# Fitting a nanobody to a PEGA domain

This site asks a binder to handle two kinds of chemistry at once. Tyrosine rings and small hydrophobic side chains lie among acidic and amide groups, which need hydrogen-bond partners when they lose contact with water. The target is a PEGA domain-containing protein from Gammaproteobacteria, possibly represented here by a single domain.

Target sequence: MKILLALLISFTLTACVQTPTRNTEVVDDRPGIAFELPSVASEYYKLRIDGVSYGYVGQYQAGENLLKIIDGTHQVELLSDGEVVYHEEIYLGAGVNRILKVGPHD

Starting nanobody: QVQLVESGGGLVQAGGSLRLSCAASGFISNLKNMAWFRRAPGKEREFVAAIRIADGSTFYTDSVKGRFTISRDHAKNTVSLQMNSLRPEDTAVYYCATRLYGSPKMYWGQGTRVTVSA

Predicted complex (target, then binder):
């Protein structure tokens, strides 16, 4: 009786649970990153995450836009003229947003 | 929503000069900056120069500092790139680009070809 009732409840909860799939509720729960940049020139550093190009870092300034990426550990690099001028290894948990502070280029 | 049209490209000998222009139209009241990029044959598009609309600040990649000058004609919504002391390695298709405040989208022009012969 209890085992059968528990199985029915689990089956009905699974069957009755609606994931948000309609246009009225669009949620992207992936973690995001954004950047605090020291200058306009730094906006034009190329952004590379885990070896993959994501355009220019100025596209993802803090307070403007988030870059949504899969959770986990990521290598974040900024490049000026093909040289790495910023590198950080970060961990992103699900639903966590990070703001990365980019210091002045030495 | 933003259209960019470049002009002024051509063939020039090393040591010569060219002036590129970029005209912006469409929803241009919220432009953050205007920039020039270039793509040399077989290479990725690279940043050349930019001007911030709000304050006129200018920025250059190291390889063009002292040779290239970006400027803006506010009344005509145009940005120019004066290229002096041109070298064969400046040979590329030059693109005008911009971004609006609050959007990661970059808008690109069609490009204008610059060829610098030895």
């Amino acid at each position: 009786m209890k085992i059968l009732l528990a199985l029915l409840i689990s089956f009905t909860l699974t069957a009755c649970v609606q994931t948000p799939t309609r246009n009225t509720e669009v949620v992207d729960d992936r973690p995001g990153i954004a950047f605090e940049l020291p200058s306009v020139a730094s906006e034009y550093y190329k952004l590379r995450i885990d070896g993959v190009s994501y355009g220019y870092v100025g596209q993802y300034q803090a307070g403007e836009n988030l870059l949504k990426i899969i959770d986990g550990t990521h290598q974040v690099e900024l490049l000026s003229d093909g040289e790495v001028v910023y590198h950080e290894e970060i961990y992103l948990g699900a639903g966590v947003n990070r703001i990365l502070k980019v210091g002045p280029h030495d | 929503q933003v259209q960019l049209v470049e002009s002024g490209g051509g063939l020039v000998q090393a040591g010569g000069s060219l002036r590129l222009s970029c005209a912006a139209s469409g929803f241009i009241s919220n432009l953050k900056n205007m920039a020039w990029f270039r793509r040399a044959p077989g290479k990725e598009r690279e940043f050349v120069a930019a001007i911030r609309i709000a304050d006129g600040s200018t920025f250059y990649t190291d390889s063009v500092k002292g040779r290239f000058t970006i400027s803006r004609d506010h009344a005509k919504n145009t940005v120019s790139l004066q290229m002096n002391s041109l070298r064969p390695e400046d040979t590329a298709v030059y693109y005008c680009a911009t971004r609006l405040y609050g959007s990661p989208k970059m808008y690109w022009g069609q490009g204008t070809r610059v060829t610098v012969s030895a």

Every verdict below reflects how a structure prediction model sees the interface, so structures and outcomes are computed rather than measured. Each candidate is compared with its parent, the best design so far. Replacements are always in the nanobody, and target residues are marked as such. Numbering is sequential along each chain and follows no antibody scheme.

## 1. S103->D and P104->L

What happens when neighbouring CDR3 positions take an acid and a leucine?

Prediction: The pair is expected to hurt. In the parent, P104 rests against target Q59 and N65 and makes a backbone hydrogen bond to that glutamine, while S103 only grazes target N65. The candidate cannot be placed reliably, so its contacts offer no explanation. The starting design remains the parent.

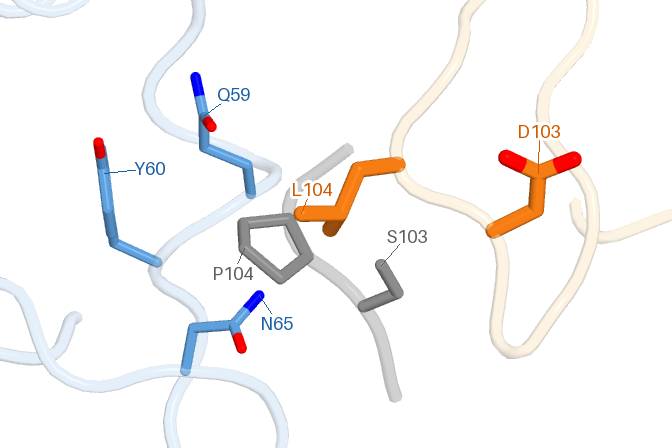
P104->L and S103->D are shown near target Q59, Y60 and N65, with old side chains gray, new ones orange and target residues blue. Only one of the repeated predictions is pictured each time, with dashes for its possible hydrogen bonds; the text counts only contacts that most of the models share.

## 2. N33->S, F59->D and R99->H

How does the design fare with a smaller side chain in each CDR?

Prediction: These replacements are expected to help greatly. In CDR1, S33 keeps the hydrogen bonds to target E43 and Y44, adding packing and a backbone bond with the tyrosine. In CDR2, F59 simply lies against target V40, whereas D59 touches target V40 and A41 and hydrogen-bonds to their backbone. Aspartate often suits exposed backbone NH groups at the start of a helix, which may apply here.

In CDR3, H99 gives up arginine's salt bridge to target E64 and bond to target G58, but nestles against target E43, Y44, G58 and Q59, hydrogen-bonding with the first two. Elsewhere, binder K32 gains bonds to target G58 and Q61, while binder E44 and R45 release target K46. No single replacement can take the credit, and all three carry forward.

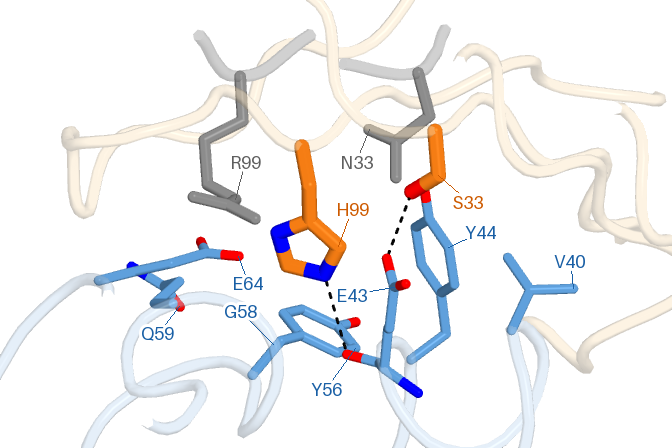
R99->H and N33->S are shown with target E43, Y44, G58, Q59 and E64.

## 3. A50->M and P104->H

What follows from methionine in CDR2 and histidine in CDR3?

Prediction: Expect this combination to hurt badly. The parent's A50 sits against target V40 and Y44, and the P104 backbone bonds to target Q59. Methionine may be too large for alanine's place, but there is no dependable arrangement in which to check this. Neither replacement is kept.

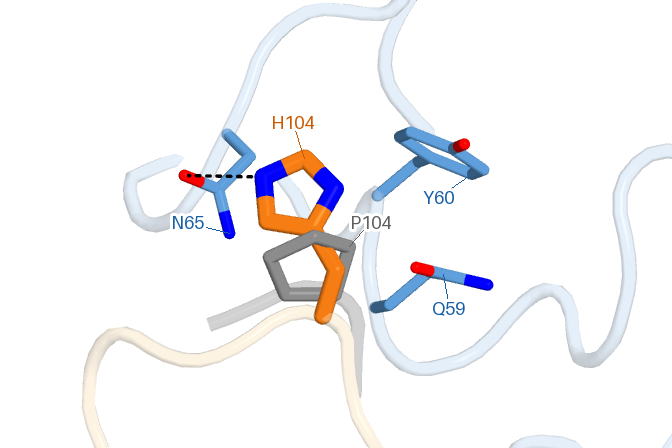
P104->H appears beside target Q59, Y60 and N65.

## 4. S33->T and G102->F

What do an extra methyl group in CDR1 and a ring in CDR3 do?

Prediction: Together they are expected to hurt considerably. T33 still bonds to target Y44 but loses serine's backbone bond there and its bond to target E43. F102 leans on target E64, which glycine hardly reaches. Binder K32 gains a salt bridge to target E43 but loses its bond to target G58 and its packing on target E64. Threonine's branch may disturb this polar network. The parent stays.

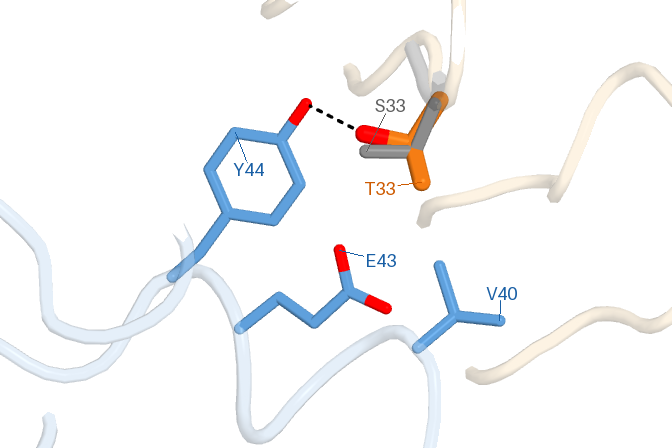
S33->T is drawn with target V40, E43 and Y44.

## 5. D59->F and H99->R

What if these CDR2 and CDR3 positions return to their starting residues?

Prediction: The reversal is expected to hurt severely. It removes the aspartate that bonds to the backbone of target V40 and A41, along with the histidine lying against target E43 and Y44. No convincing complex emerges, suggesting that S33 alone cannot sustain the earlier gain. D59 and H99 are retained.

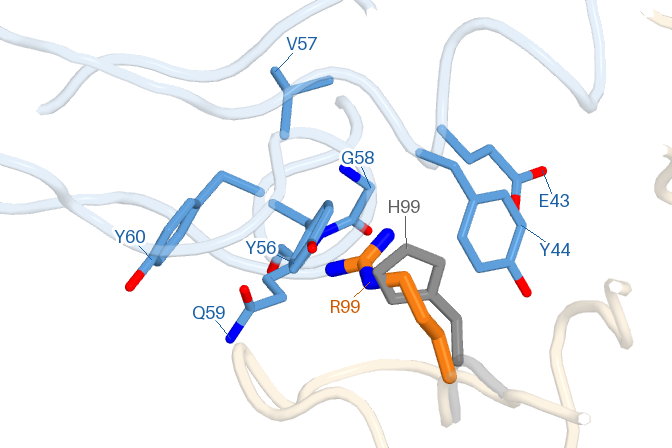
H99->R is overlaid on the parent's pose near target E43, Y44, G58 and Q59.

## 6. K32->Q and A97->M

How does removing a CDR1 charge combine with lengthening a CDR3 side chain?

Prediction: This is expected to hurt a great deal. K32 forms a salt bridge with target E64 and hydrogen bonds to target Q61 and the backbone of target G58. A97 only brushes target Y44. Glutamine cannot supply the salt bridge, a plausible cost, although the candidate's placement is uncertain and methionine may contribute. Both are discarded.

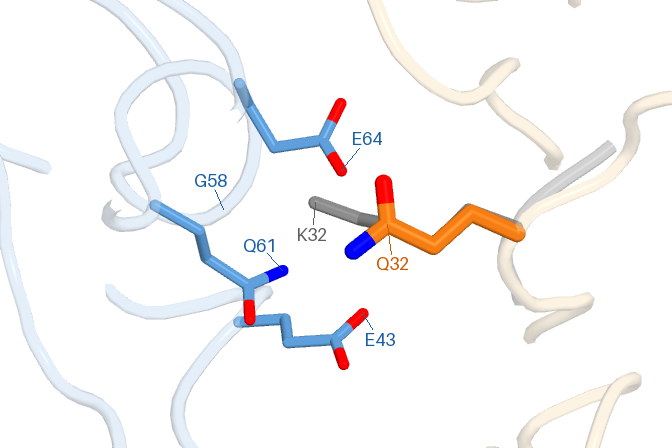
K32->Q is shown among target E43, G58, Q61 and E64.

## 7. A50->I and I51->V

What comes of enlarging one CDR2 residue while trimming the next?

Prediction: The exchange is expected to hurt sharply. A50 contacts target V40 and Y44, whereas I51 scarcely meets target V40. The model finds no trustworthy fit. As in candidate 3, crowding at position 50 is a reasonable guess. The parent is unchanged.

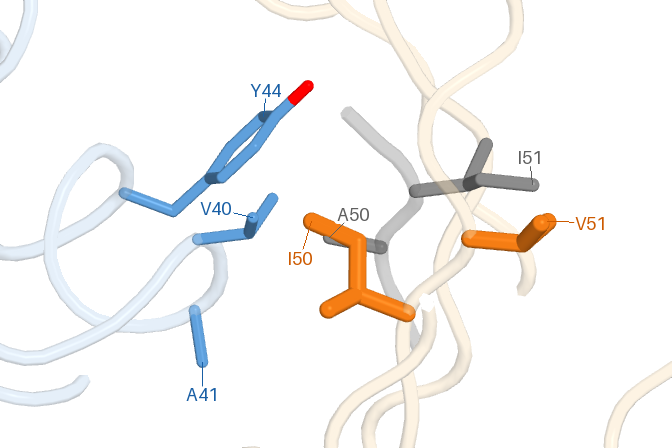
A50->I and I51->V appear with target V40, A41 and Y44.

## 8. A97->W and P104->L

How does CDR3 respond to more hydrophobic bulk?

Prediction: The added bulk is expected to hurt heavily. In the parent, A97 lies just within reach of target Y44, and P104 bonds through its backbone to target Q59. Tryptophan might crowd the tyrosine, or leucine might alter the loop, but the structure is too uncertain to tell. Neither carries forward.

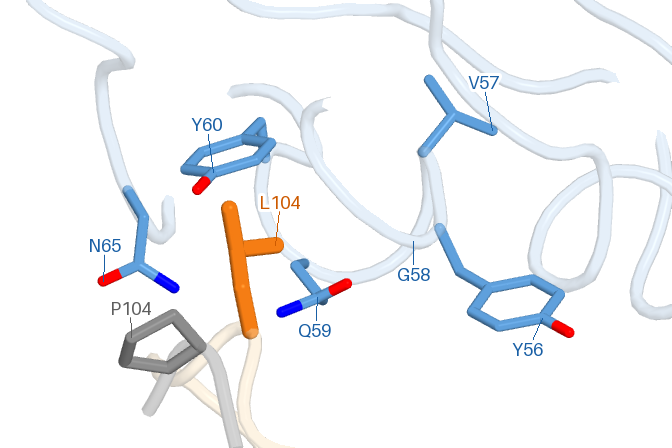
P104->L is superimposed on the parent's pose beside target Q59, Y60 and N65.

## 9. A35->R and S103->Q

What is the effect of longer polar side chains in CDR1 and CDR3?

Prediction: They are expected to hurt substantially. A35 lies against target Y44, while S103 has only a glancing contact with target N65. The candidate has no reliable binding geometry, perhaps because arginine brings bulk and charge where a methyl group meets the ring. The parent stands.

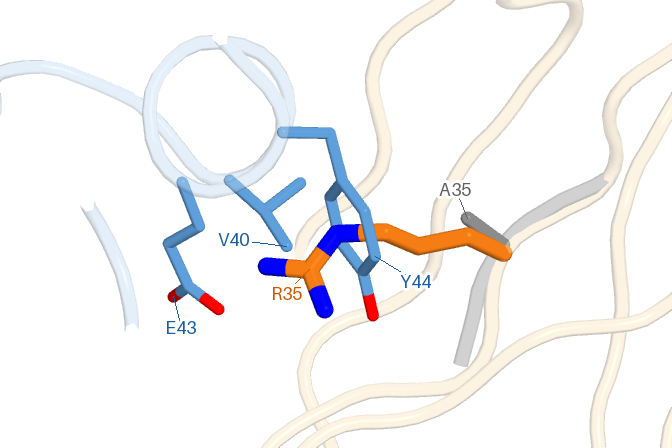
A35->R is laid onto the parent's pose with target V40, E43 and Y44.

## 10. S33->V and D59->S

What happens with valine in CDR1 and serine in CDR2?

Prediction: Expect the pair to hurt greatly. Valine lacks the hydroxyl of S33, a hydrogen-bond partner of target E43 and Y44. Serine offers the backbone of target V40 and A41 less reach than D59 and no charge. Either loss could explain why the model cannot settle on a complex. Both replacements are dropped.

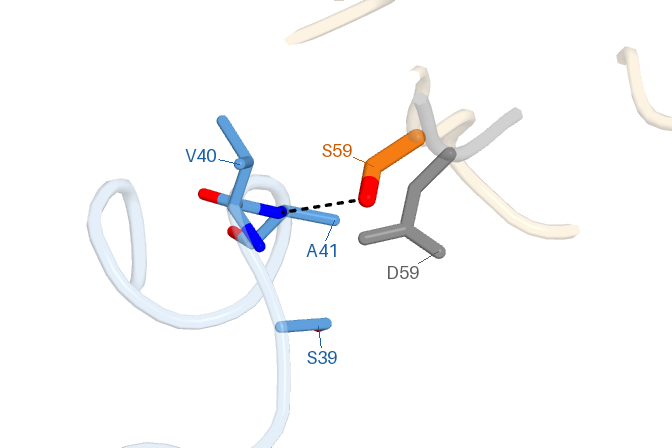
D59->S is drawn beside target S39, V40 and A41.

## 11. M34->V, D59->F and H99->R

How does the reversal in candidate 5 fare alongside a CDR1 valine?

Prediction: Again it is expected to hurt severely. M34 has little contact with target Y44, and replacing it apparently cannot offset giving up the D59 and H99 bonds to the target backbone. The candidate's position remains unresolved, and the parent is retained.

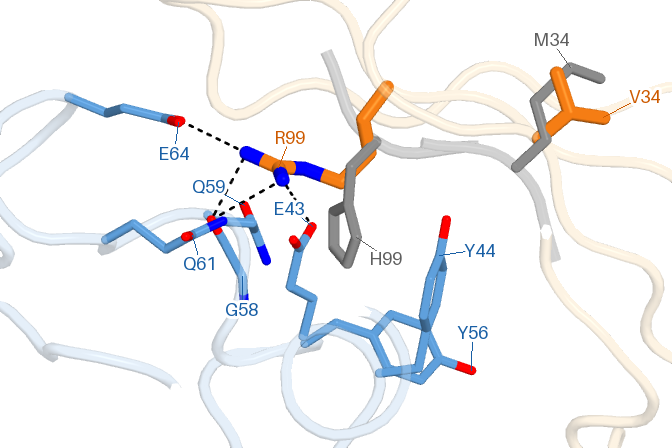
H99->R and M34->V are shown near target E43, Y44, G58 and Q59.

## 12. R52->Y, D59->A and A97->L

What results from neutralizing two CDR2 charges and adding a CDR3 leucine?

Prediction: The set is expected to hurt badly. Y52 still touches target V40 but loses arginine's salt bridge to target E43. A59 keeps contact with target A41 without aspartate's hydrogen bonds. L97 now packs against target Y44, and binder K32 and H99 rearrange their bonds. The new packing seems a poor trade for the lost polar contacts, and nothing carries forward.

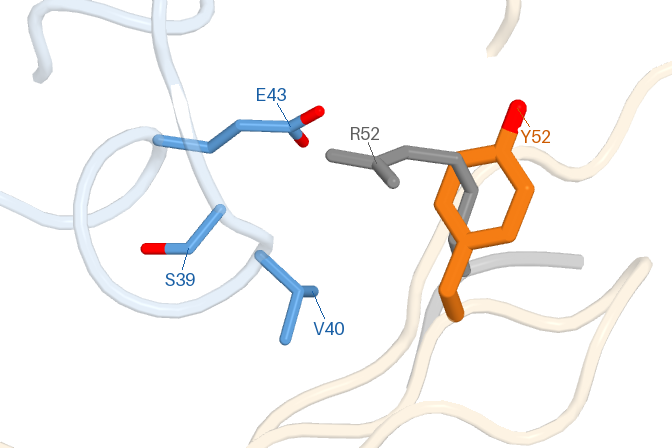
R52->Y appears with target S39, V40 and E43.

## 13. M34->A and P104->Q

What do alanine in CDR1 and glutamine in CDR3 bring?

Prediction: This pair is expected to help. A34 makes a backbone hydrogen bond to target Y44, which M34 only skims. Q104 preserves the backbone bond to target Q59, adds packing against target Y60 and N65, and bonds to the backbone of target L66. A long, flexible side chain with a polar tip may suit this spot, though either replacement could drive the gain. This candidate becomes the parent.

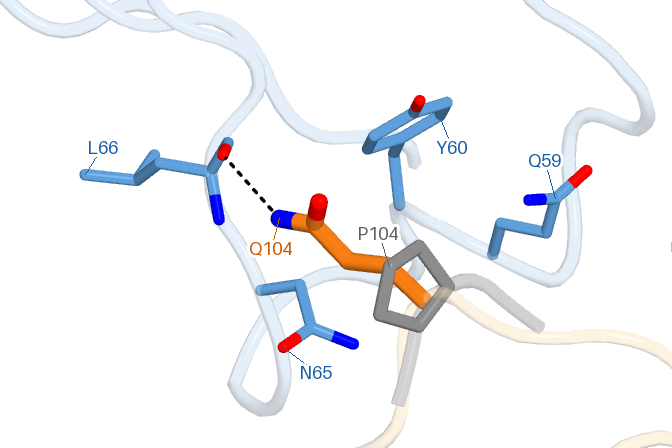
P104->Q is shown with target Q59, Y60, N65 and L66.

## 14. S33->F, I51->M and T98->V

How does a hydrophobic replacement in each CDR turn out?

Prediction: The trio is expected to hurt considerably. S33 bonds to target E43 and Y44, whereas I51 and T98 are marginal neighbours of target V40 and Y44, respectively. Swapping a small hydroxyl for a ring is the likeliest cause, but no credible complex is available to confirm it. The parent stays.

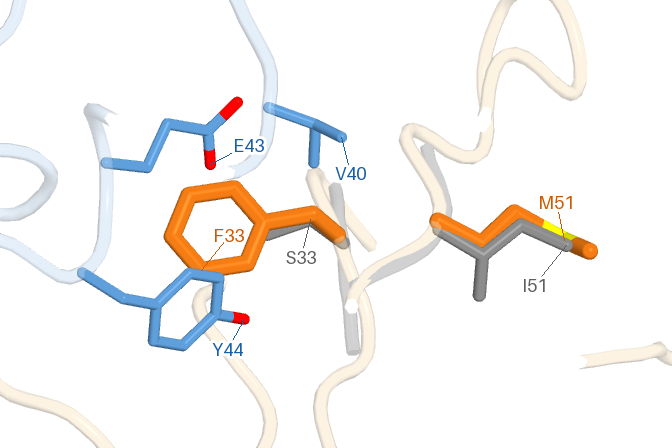
S33->F and I51->M are overlaid on the parent's pose near target V40, E43 and Y44.

## 15. G102->F and Q104->K

What happens when CDR3 gains a ring and a positive charge?

Prediction: Expect these replacements to help. F102 keeps glycine's backbone bond to target E64 and adds packing against it. K104 reproduces glutamine's contacts with target Q59, Y60, N65 and L66, with no new salt bridge. The extra packing may explain the gain, though it is not tested alone. F102 also appears in candidate 4, hinting that T33 or the different parent is the difficulty there. Both replacements are kept.

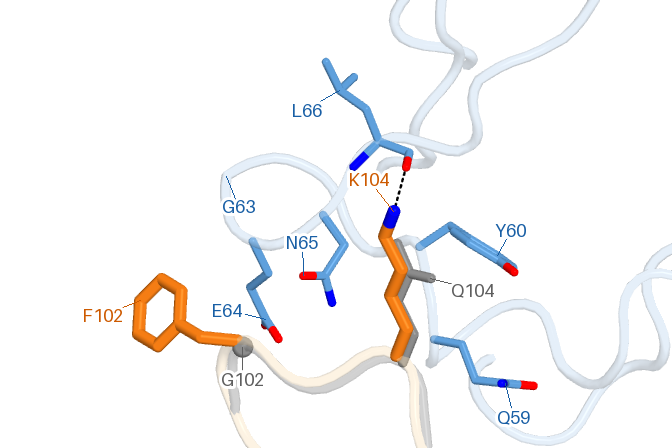
Q104->K and G102->F are drawn with target Q59, Y60, E64, N65 and L66.

## 16. R52->H and M106->Y

What if rings replace flexible side chains in CDR2 and CDR3?

Prediction: The change is expected to hurt. Y106 retains methionine's packing against target Y44, Y56 and Q59 and adds bonds to the backbone of target E43 and G58. H52 still touches target V40 but loses the salt bridge to target E43. Binder K32 also loses its bond to target G58, and framework F37 and F47 lose packing on target Y56 and Y44, respectively. These losses appear to outweigh the new bonds, so the parent stands.

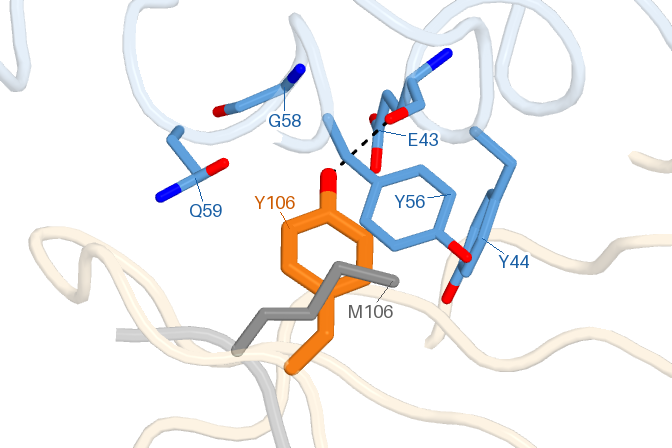
M106->Y is shown among target E43, Y44, Y56, G58 and Q59.

## What this target wants from a binder

Candidate 15 is the best design overall and is predicted to be far better than the start. It carries N33->S, M34->A, F59->D, R99->H, G102->F and P104->K.

Final nanobody: QVQLVESGGGLVQAGGSLRLSCAASGFISNLKSAAWFRRAPGKEREFVAAIRIADGSTDYTDSVKGRFTISRDHAKNTVSLQMNSLRPEDTAVYYCATHLYFSKKMYWGQGTRVTVSA

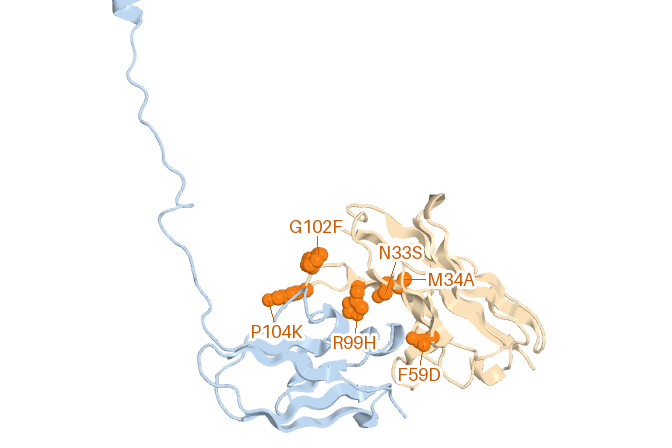
The final complex has the target in pale blue and the binder in pale orange, with side chains that differ from the start as orange spheres.

The predictions favor surrounding target Y44 with small residues at binder positions 33, 34, 35 and 50, supported by F37, F47, H99 and M106. Around this core they favor matched polar partners: K32 for target E64, R52 and the S33 hydroxyl for target E43, and D59 for the backbone of target V40 and A41. In CDR3, they favor backbone hydrogen bonds along positions 102 to 104, with phenylalanine at 102 and a long, polar-tipped lysine or glutamine at 104.

They disfavor bulk at 35, 50 and 97, branched or aromatic residues at 33, leucine or histidine at 104, and loss of charge at 32, 52 or 59. Because every candidate combines replacements, these preferences for individual positions remain inferences.